# Tuning a nanobody against a MerR regulator

The surface this nanobody covers is a run of helices and adjoining loops on a DNA-binding MerR transcriptional regulator from Comamonadaceae, mixing hydrophobic side chains with polar and charged ones. All structures and binding effects here come from computation, not measurement.

Target sequence: MRIGELARRTGTTPKALRLYEARGLLGTVARAGSYRQYGEQDVVQVQLIRQAQALGFRLSQLDGLNALHTPAGWTHIATLVATRRAAVARELERLQALAHELATLEAQLHTCDSHPLHLPCAA

Starting nanobody: QVQLQESGGGLVQPGGSLRLSCAASGLTRSPAAMGWFRQAPGKEREFVAMIVWIFGVTDYADSVKGRFTISRDNGKNTVYLQMDSLKPEDTAVYYCAAARYWNRLFRGLGSYDSWGQGTQVTVSS

In silico complex, binder last:
């Protein structure tokens, strides 16, 4: 298939596909004359790149996708996923702590004693 | 010593549904990909569907697109094939396959290094 059909099937653009190729993420693209020829393996490869981007990976981190057929490439991508998961878990902890602090502050603003803030008090 | 155990095959009427399961054991880490192939009597084993484990990317043979859905359980090394709108042409032995490493030629039998024994699916009135 040509670049336009690949873009259509993967929900991307020819511009994005050329960027992926320029970064070496599509491997060696076969040609028929002067035209790039893509196959079903390229559809799956582009979908892998898009899913990784949706999970927050930068294109610069995805060099291992071309080497998933090797133990080293598979290990590299698994390490990137584990690292991203750990970073997301830390951010979740920070956001949960912030939510707790805000809930505590909100409760404190409803006190009636000592120096009034002119807030209504529950009976 | 990866072992794959298929289940969920059976007899169903045209237009009916079945759900196949395949559990992988003996893996020291999650597979790179798992998939389903099928073989009708007198025919060659053919690709049905596959899923890449790390990102959940799927691919389907044209003959099953829109009717079959492959899915996985991340907490288990288990893959499922939901088969809807079944036709007599879907009658075959369905084989689960697993690859320790990703191969871009994933529709080819040689890309998978472990195979189940198969489960029979029969679609007939």

Numbering is sequential along each chain, with no antibody scheme. Every change is to the nanobody, and each candidate is built from and compared with the incumbent, the best design so far.

## Candidate 1

What does tyrosine do in place of Val57, a CDR2 residue resting on the target's Val44, Gln47 and Leu48?

Prediction: The change is predicted to be severely damaging. No reliable binding arrangement emerges, perhaps because the ring is too large for this spot.

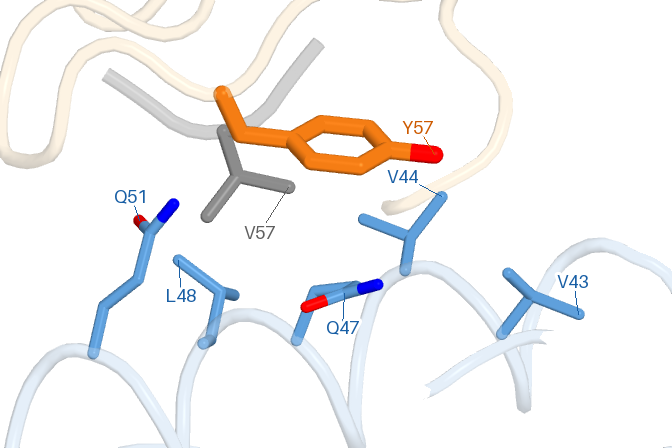
Tyrosine (orange) in place of Val57 (gray), with target Val44, Gln47 and Leu48 (blue). Only one of the repeated predictions is pictured each time, with dashes for its possible hydrogen bonds; a bond that most other predictions lack is treated as absent in the text.

## Candidate 2

Phe55 in CDR2 covers the target's Leu48, Gln51, Ala52 and Leu55. How does leucine fare in its place?

Prediction: Computed binding goes down, and the nanobody's placement becomes uncertain. Leucine may cover this largely hydrophobic patch less fully.

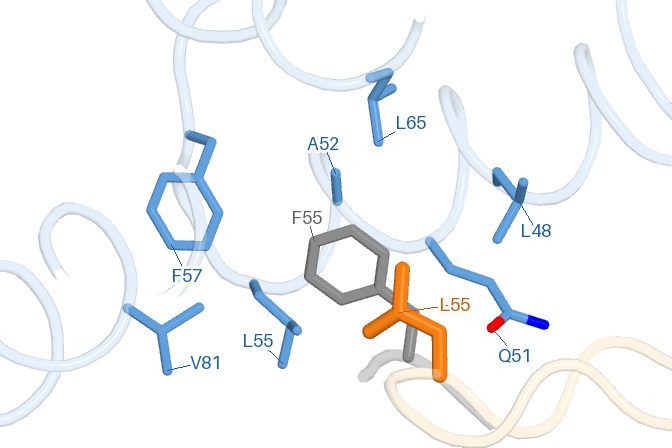
Leucine in place of Phe55, near target Leu48, Gln51, Ala52 and Leu55.

## Candidate 3

What follows from glycine in place of Ser30, a CDR1 residue that grazes the target's Trp74?

Prediction: Predicted binding is essentially unchanged, and the incumbent stays. Glycine makes no consistent contact, but serine probably contributed little.

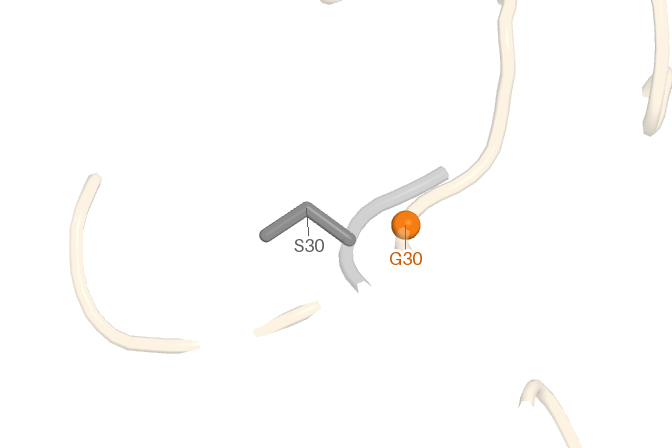
Glycine in place of Ser30, with no target residue near enough to draw.

## Candidate 4

Asp59 in CDR2 touches the target's Val44 and lies near its Glu40. What does asparagine do in its place?

Prediction: The modelled interface improves, making this the incumbent. Asn59 keeps the Val44 contact and hydrogen-bonds to Glu40. A neutral amide likely turns repulsion into attraction, although the nanobody's Asp62 now sits near that same acid.

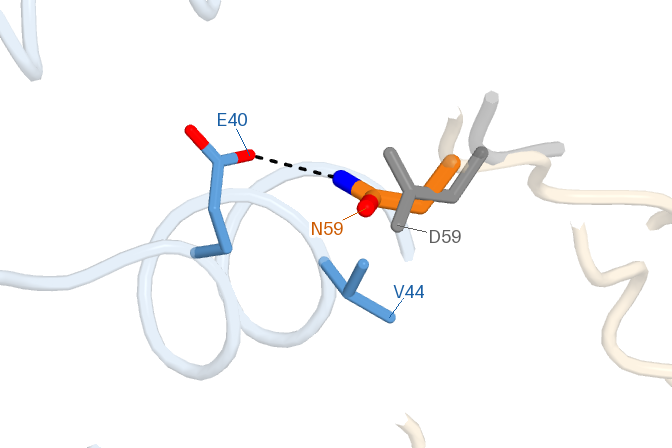
Asparagine in place of Asp59, beside target Glu40 and Val44.

## Candidate 5

What about phenylalanine in place of CDR1's Arg29, which leans on the target's Trp74, plus tryptophan in place of Phe55 on the patch around target Leu48?

Prediction: The pair is expected to hurt. Trp55 keeps that patch and reaches target Leu65, but Phe29 finds no lasting partner. The nanobody's Ile54 leaves target Trp74 and Ile77, and its Arg104 slips off target Gln41. Either change could be responsible.

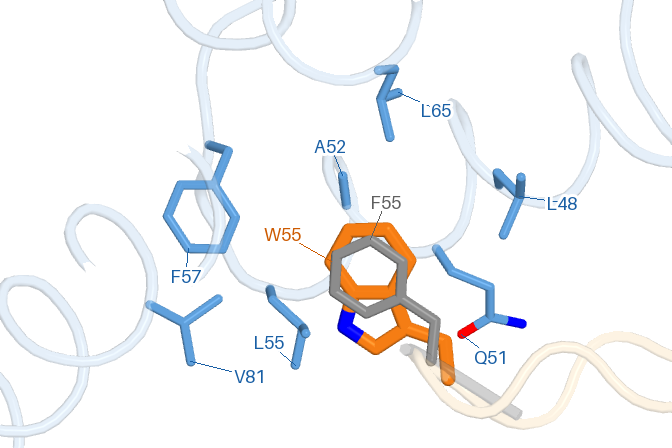
Tryptophan in place of Phe55, near target Leu48, Leu55 and Leu65.

## Candidate 6

CDR1's Ala32 touches the target's Trp74. In CDR3, Tyr101 lies on target His69, Thr70 and Pro71, while Arg104 touches target Gln41, hydrogen-bonds to the Leu26 backbone and forms a salt bridge with Asp42. What happens with isoleucine in place of Ala32, methionine in place of Tyr101 and threonine in place of Arg104?

Prediction: Predicted binding is reduced. Ile32 still meets Trp74, but Met101 only brushes His69, and Thr104 hardly reaches Gln41. The nanobody's Trp102 gains contact with His69 but loses a backbone bond to target Leu68. Losing the ring and the charge plausibly outweighs that gain.

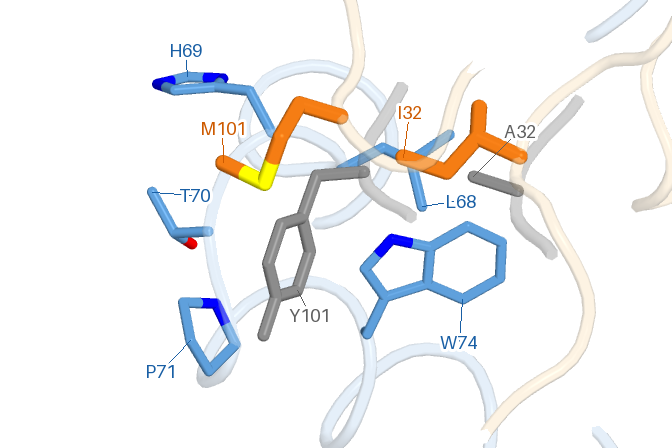
Methionine in place of Tyr101 and isoleucine in place of Ala32, near target His69, Pro71 and Trp74.

## Candidate 7

Val57 sits by the target's Leu48, Tyr101 lies along its His69 loop, and CDR3's Arg107 starts out salt-bridged to its Glu40. What comes of isoleucine in place of Val57, arginine in place of Tyr101 and leucine in place of Arg107?

Prediction: The modelled interface deteriorates sharply. With no dependable model of the complex, the blame cannot be divided.

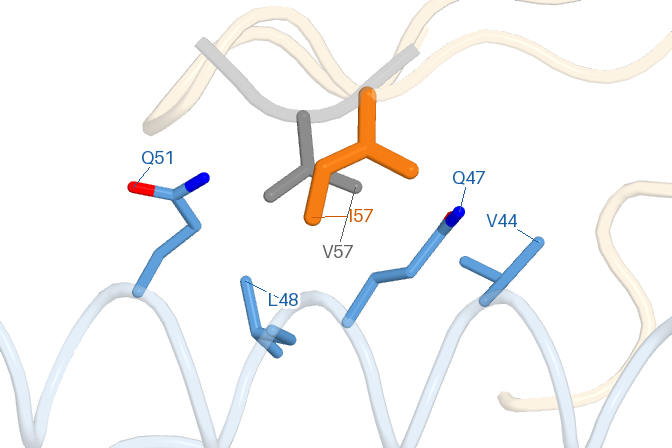
Isoleucine in place of Val57, near target Val44, Gln47 and Leu48.

## Candidate 8

CDR3's Trp102 touches the target's Val44 and Leu68 and hydrogen-bonds, backbone to backbone, with Leu68 and His69. How does tyrosine in its place fare alongside isoleucine in place of Val57, by target Leu48?

Prediction: The combination is predicted to be advantageous and becomes the incumbent. Ile57 keeps valine's partners, and Tyr102 keeps tryptophan's except for the His69 bond. The nanobody's Val52 loosens from Leu48. The contacts do not explain the gain, but isoleucine alone seems unlikely to account for candidate 7.

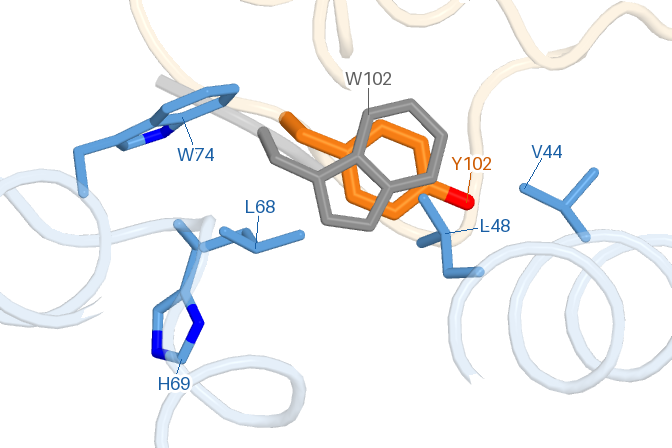
Tyrosine in place of Trp102, near target Val44, Leu68 and His69.

## Candidate 9

In CDR2, Val52 skims the target's Val44 and Leu48, and Ile54 touches its Trp74. Tyr101 spans target His69, Thr70, Pro71 and Trp74. What about leucine in place of both Val52 and Ile54, with phenylalanine in place of Tyr101?

Prediction: Computed binding goes up, and all three changes enter the incumbent. Both leucines press on Leu48, Leu54 retains Trp74, and Phe101 keeps tyrosine's partners. Fuller hydrophobic packing is a likely reason.

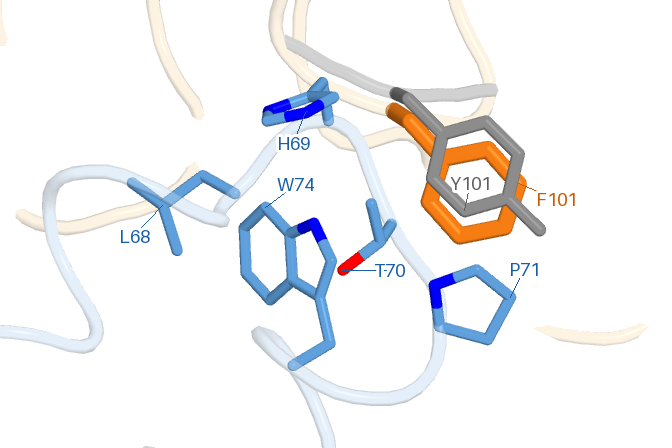
Phenylalanine in place of Tyr101, near target His69, Thr70, Pro71 and Trp74.

## Candidate 10

What does tyrosine do in place of Phe101, against those same target residues?

Prediction: The reversal is predicted to be tolerated, with no real difference, so Phe101 stays. The contacts are the same. The hydroxyl appears unimportant, which points to one or both leucines for the previous gain.

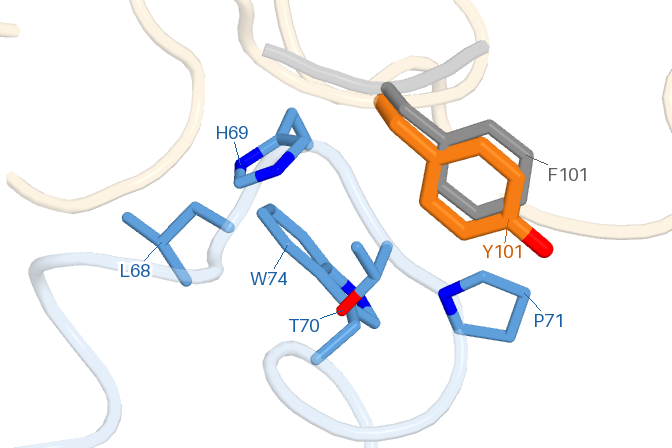
Tyrosine in place of Phe101, near target His69, Thr70, Pro71 and Trp74.

## Candidate 11

Leu52 rests on the target's Leu48. What is the effect of glycine in its place?

Prediction: Predicted binding is greatly reduced. Gly52 holds no stable contact. The nanobody's Met50 and Tyr102 pick up target Val44, and Arg104 picks up target Gln45, but these apparently cannot offset a hydrophobic gap and a looser backbone.

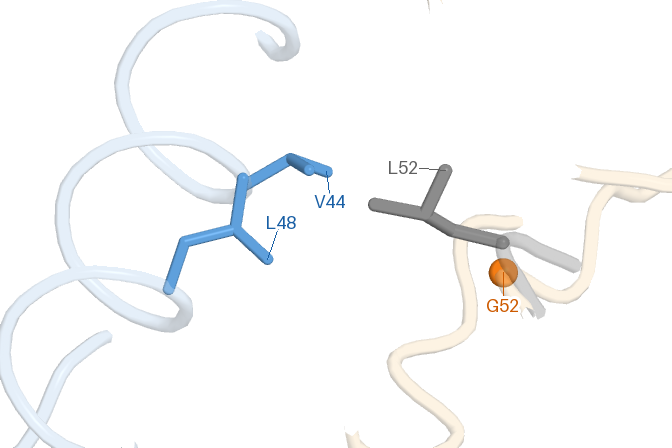
Glycine in place of Leu52, near target Val44 and Leu48.

## Candidate 12

Asn59 bonds to the target's Glu40 and touches its Val44, while CDR3's Phe106 covers both, plus Gln41. How does serine fare in place of each?

Prediction: This is expected to hurt badly. Ser59 scarcely reaches its partners, Ser106 has no regular contact, and the nanobody's Arg104 comes off Gln41. The serines are probably too short, though their effects cannot be separated.

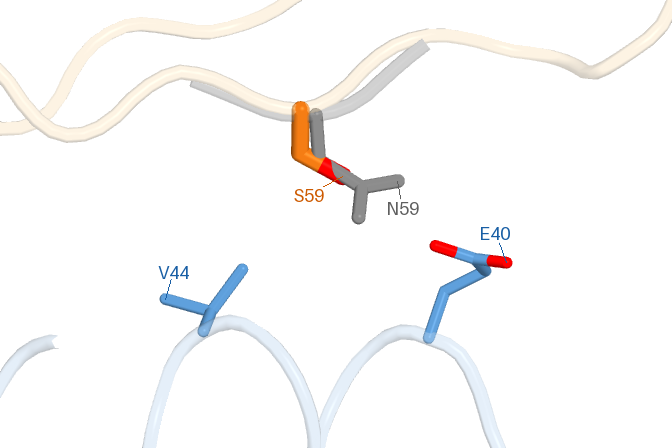
Serine in place of Asn59, near target Glu40 and Val44.

## Candidate 13

Ala32 meets the target's Trp74, Phe55 its Leu48 patch, and Tyr102 now bonds to its Leu68 and His69 backbone. What follows from valine in place of Ala32, leucine in place of Phe55 and phenylalanine in place of Tyr102?

Prediction: Computed binding goes down steeply. Val32 and Phe102 keep their contacts, and Phe102 adds target Val44. The nanobody's Arg104 reaches target Gln45, and Arg107 bridges to target Glu40. Leu55, however, loses Leu48 and Ala52, making it a suspect in light of candidate 2.

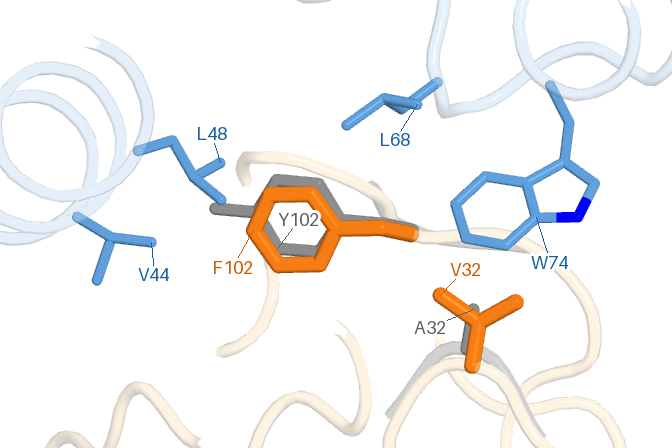
Phenylalanine in place of Tyr102 and valine in place of Ala32, near target Val44, Leu68 and Trp74.

## Candidate 14

Phe55, Tyr102 and Arg104 engage the target around Leu48, Leu68 and Asp42, respectively. What about tryptophan in place of Phe55, lysine in place of Tyr102 and alanine in place of Arg104?

Prediction: The modelled interface deteriorates severely, leaving no trustworthy arrangement. A lost salt bridge and a charge beside Leu68 are possible causes.

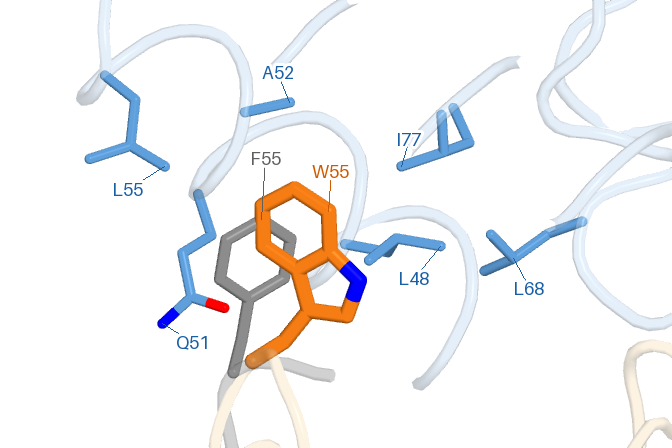
Tryptophan in place of Phe55, near target Leu48, Ala52 and Leu55.

## Candidate 15

Ala32 and Phe101 both touch the target's Trp74, and Tyr102 lies against its Leu68. What happens with glycine in place of Ala32, leucine in place of Phe101 and aspartate in place of Tyr102?

Prediction: The set is predicted to be very damaging. The nanobody cannot be placed reliably, perhaps because hydrophobic surface shrinks as an acid arrives.

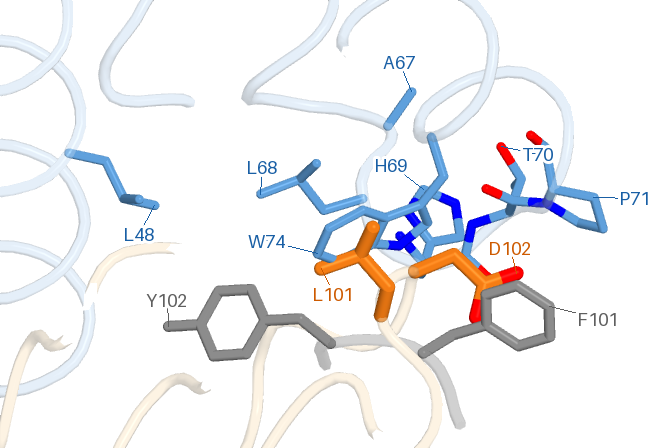
Leucine in place of Phe101 and aspartate in place of Tyr102, overlaid on the earlier design's pose near target Leu68, His69 and Trp74.

## Candidate 16

CDR2's Thr58 grazes the target's Gln47, Tyr102 meets its Leu68, and Phe106 covers its Val44. What comes of isoleucine in place of Thr58, aspartate in place of Tyr102 and serine in place of Phe106?

Prediction: Computed binding goes far down, with the complex left uncertain. Replacing two rings with small polar groups may strip away important packing.

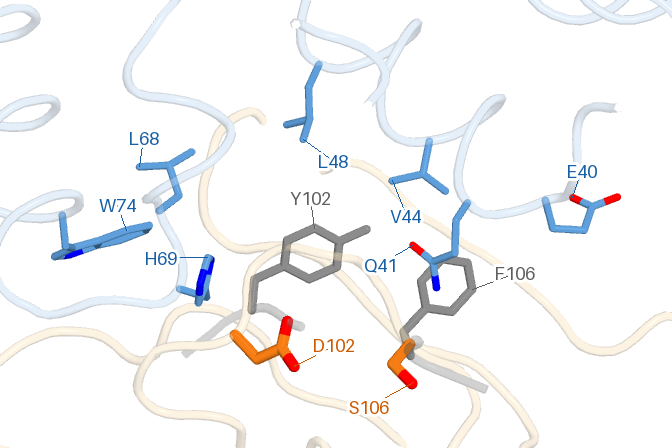
Aspartate in place of Tyr102 and serine in place of Phe106, near target Glu40, Val44 and Leu68.

## Candidate 17

Ile57 nestles against the target's Val44, Gln47 and Leu48. What does tyrosine do in its place?

Prediction: It is expected to hurt considerably. Tyr57 hydrogen-bonds to target Gln51 and the Gln47 backbone, but both it and the nanobody's Asn59 lose Val44. Together with candidate 1, this suggests compact packing matters more here than extra hydrogen bonds.

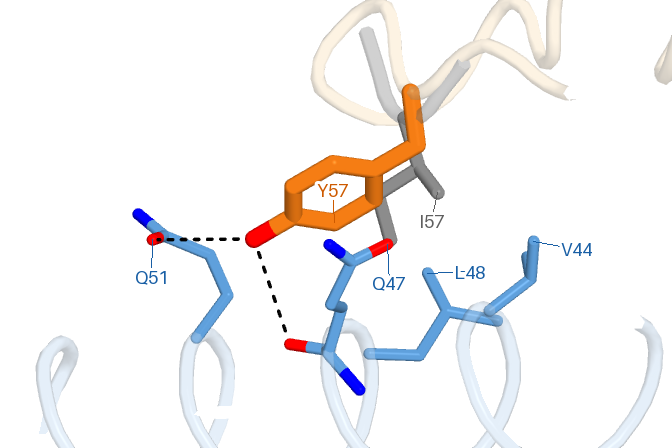
Tyrosine in place of Ile57, near target Val44, Gln47, Leu48 and Gln51.

## Candidate 18

Phe101 and Tyr102 line the target from Leu68 to Trp74, and Phe106 covers its Glu40, Gln41 and Val44. What about leucine in place of Phe101, serine in place of Tyr102 and tryptophan in place of Phe106?

Prediction: Predicted binding is much reduced. Leu101 loses Trp74 and Trp106 loses Glu40, while Ser102 keeps both backbone bonds. The nanobody's Leu52 gains Val44, Arg104 trades Gln41 for target Gln45, and Arg107 bridges to Glu40. These shifts seemingly cannot replace the original rings' fit.

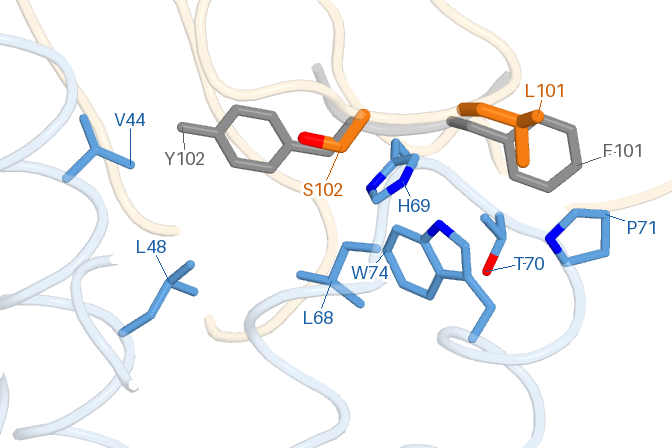
Leucine in place of Phe101 and serine in place of Tyr102, near target Leu68, His69 and Trp74.

## The resulting design

Candidate 9 is the best overall, carrying Leu52, Leu54, Ile57, Asn59, Phe101 and Tyr102. Its interface is confidently modelled, and its predicted binding is greatly improved over the start.

Final nanobody: QVQLQESGGGLVQPGGSLRLSCAASGLTRSPAAMGWFRQAPGKEREFVAMILWLFGITNYADSVKGRFTISRDNGKNTVYLQMDSLKPEDTAVYYCAAARFYNRLFRGLGSYDSWGQGTQVTVSS

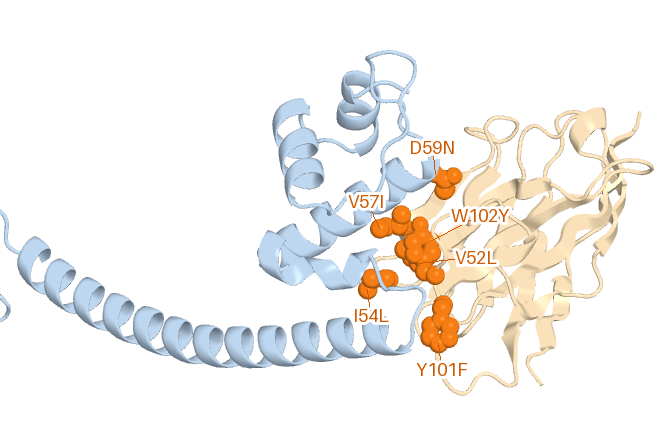
The final complex, with the target pale blue, the nanobody pale orange and changed side chains as orange spheres.

## What this target wants

The predictions favor hydrophobic cover around the target's Val44 and Leu48: leucines at nanobody positions 52 and 54, phenylalanine at 55, and compact isoleucine or valine at 57. Beside target Glu40, they prefer asparagine to aspartate at 59.

In CDR3, they favor phenylalanine or tyrosine at 101, against the target's His69 loop and Trp74. Tyr102 along the target's Leu68 backbone, Arg104 at its Asp42, and Phe106 and Arg107 by its Glu40 also look worth keeping, though these were changed only in combinations.

The predictions argue against glycine at 52, leucine at 55, tyrosine at 57 and, less certainly, small or charged replacements for the CDR3 rings.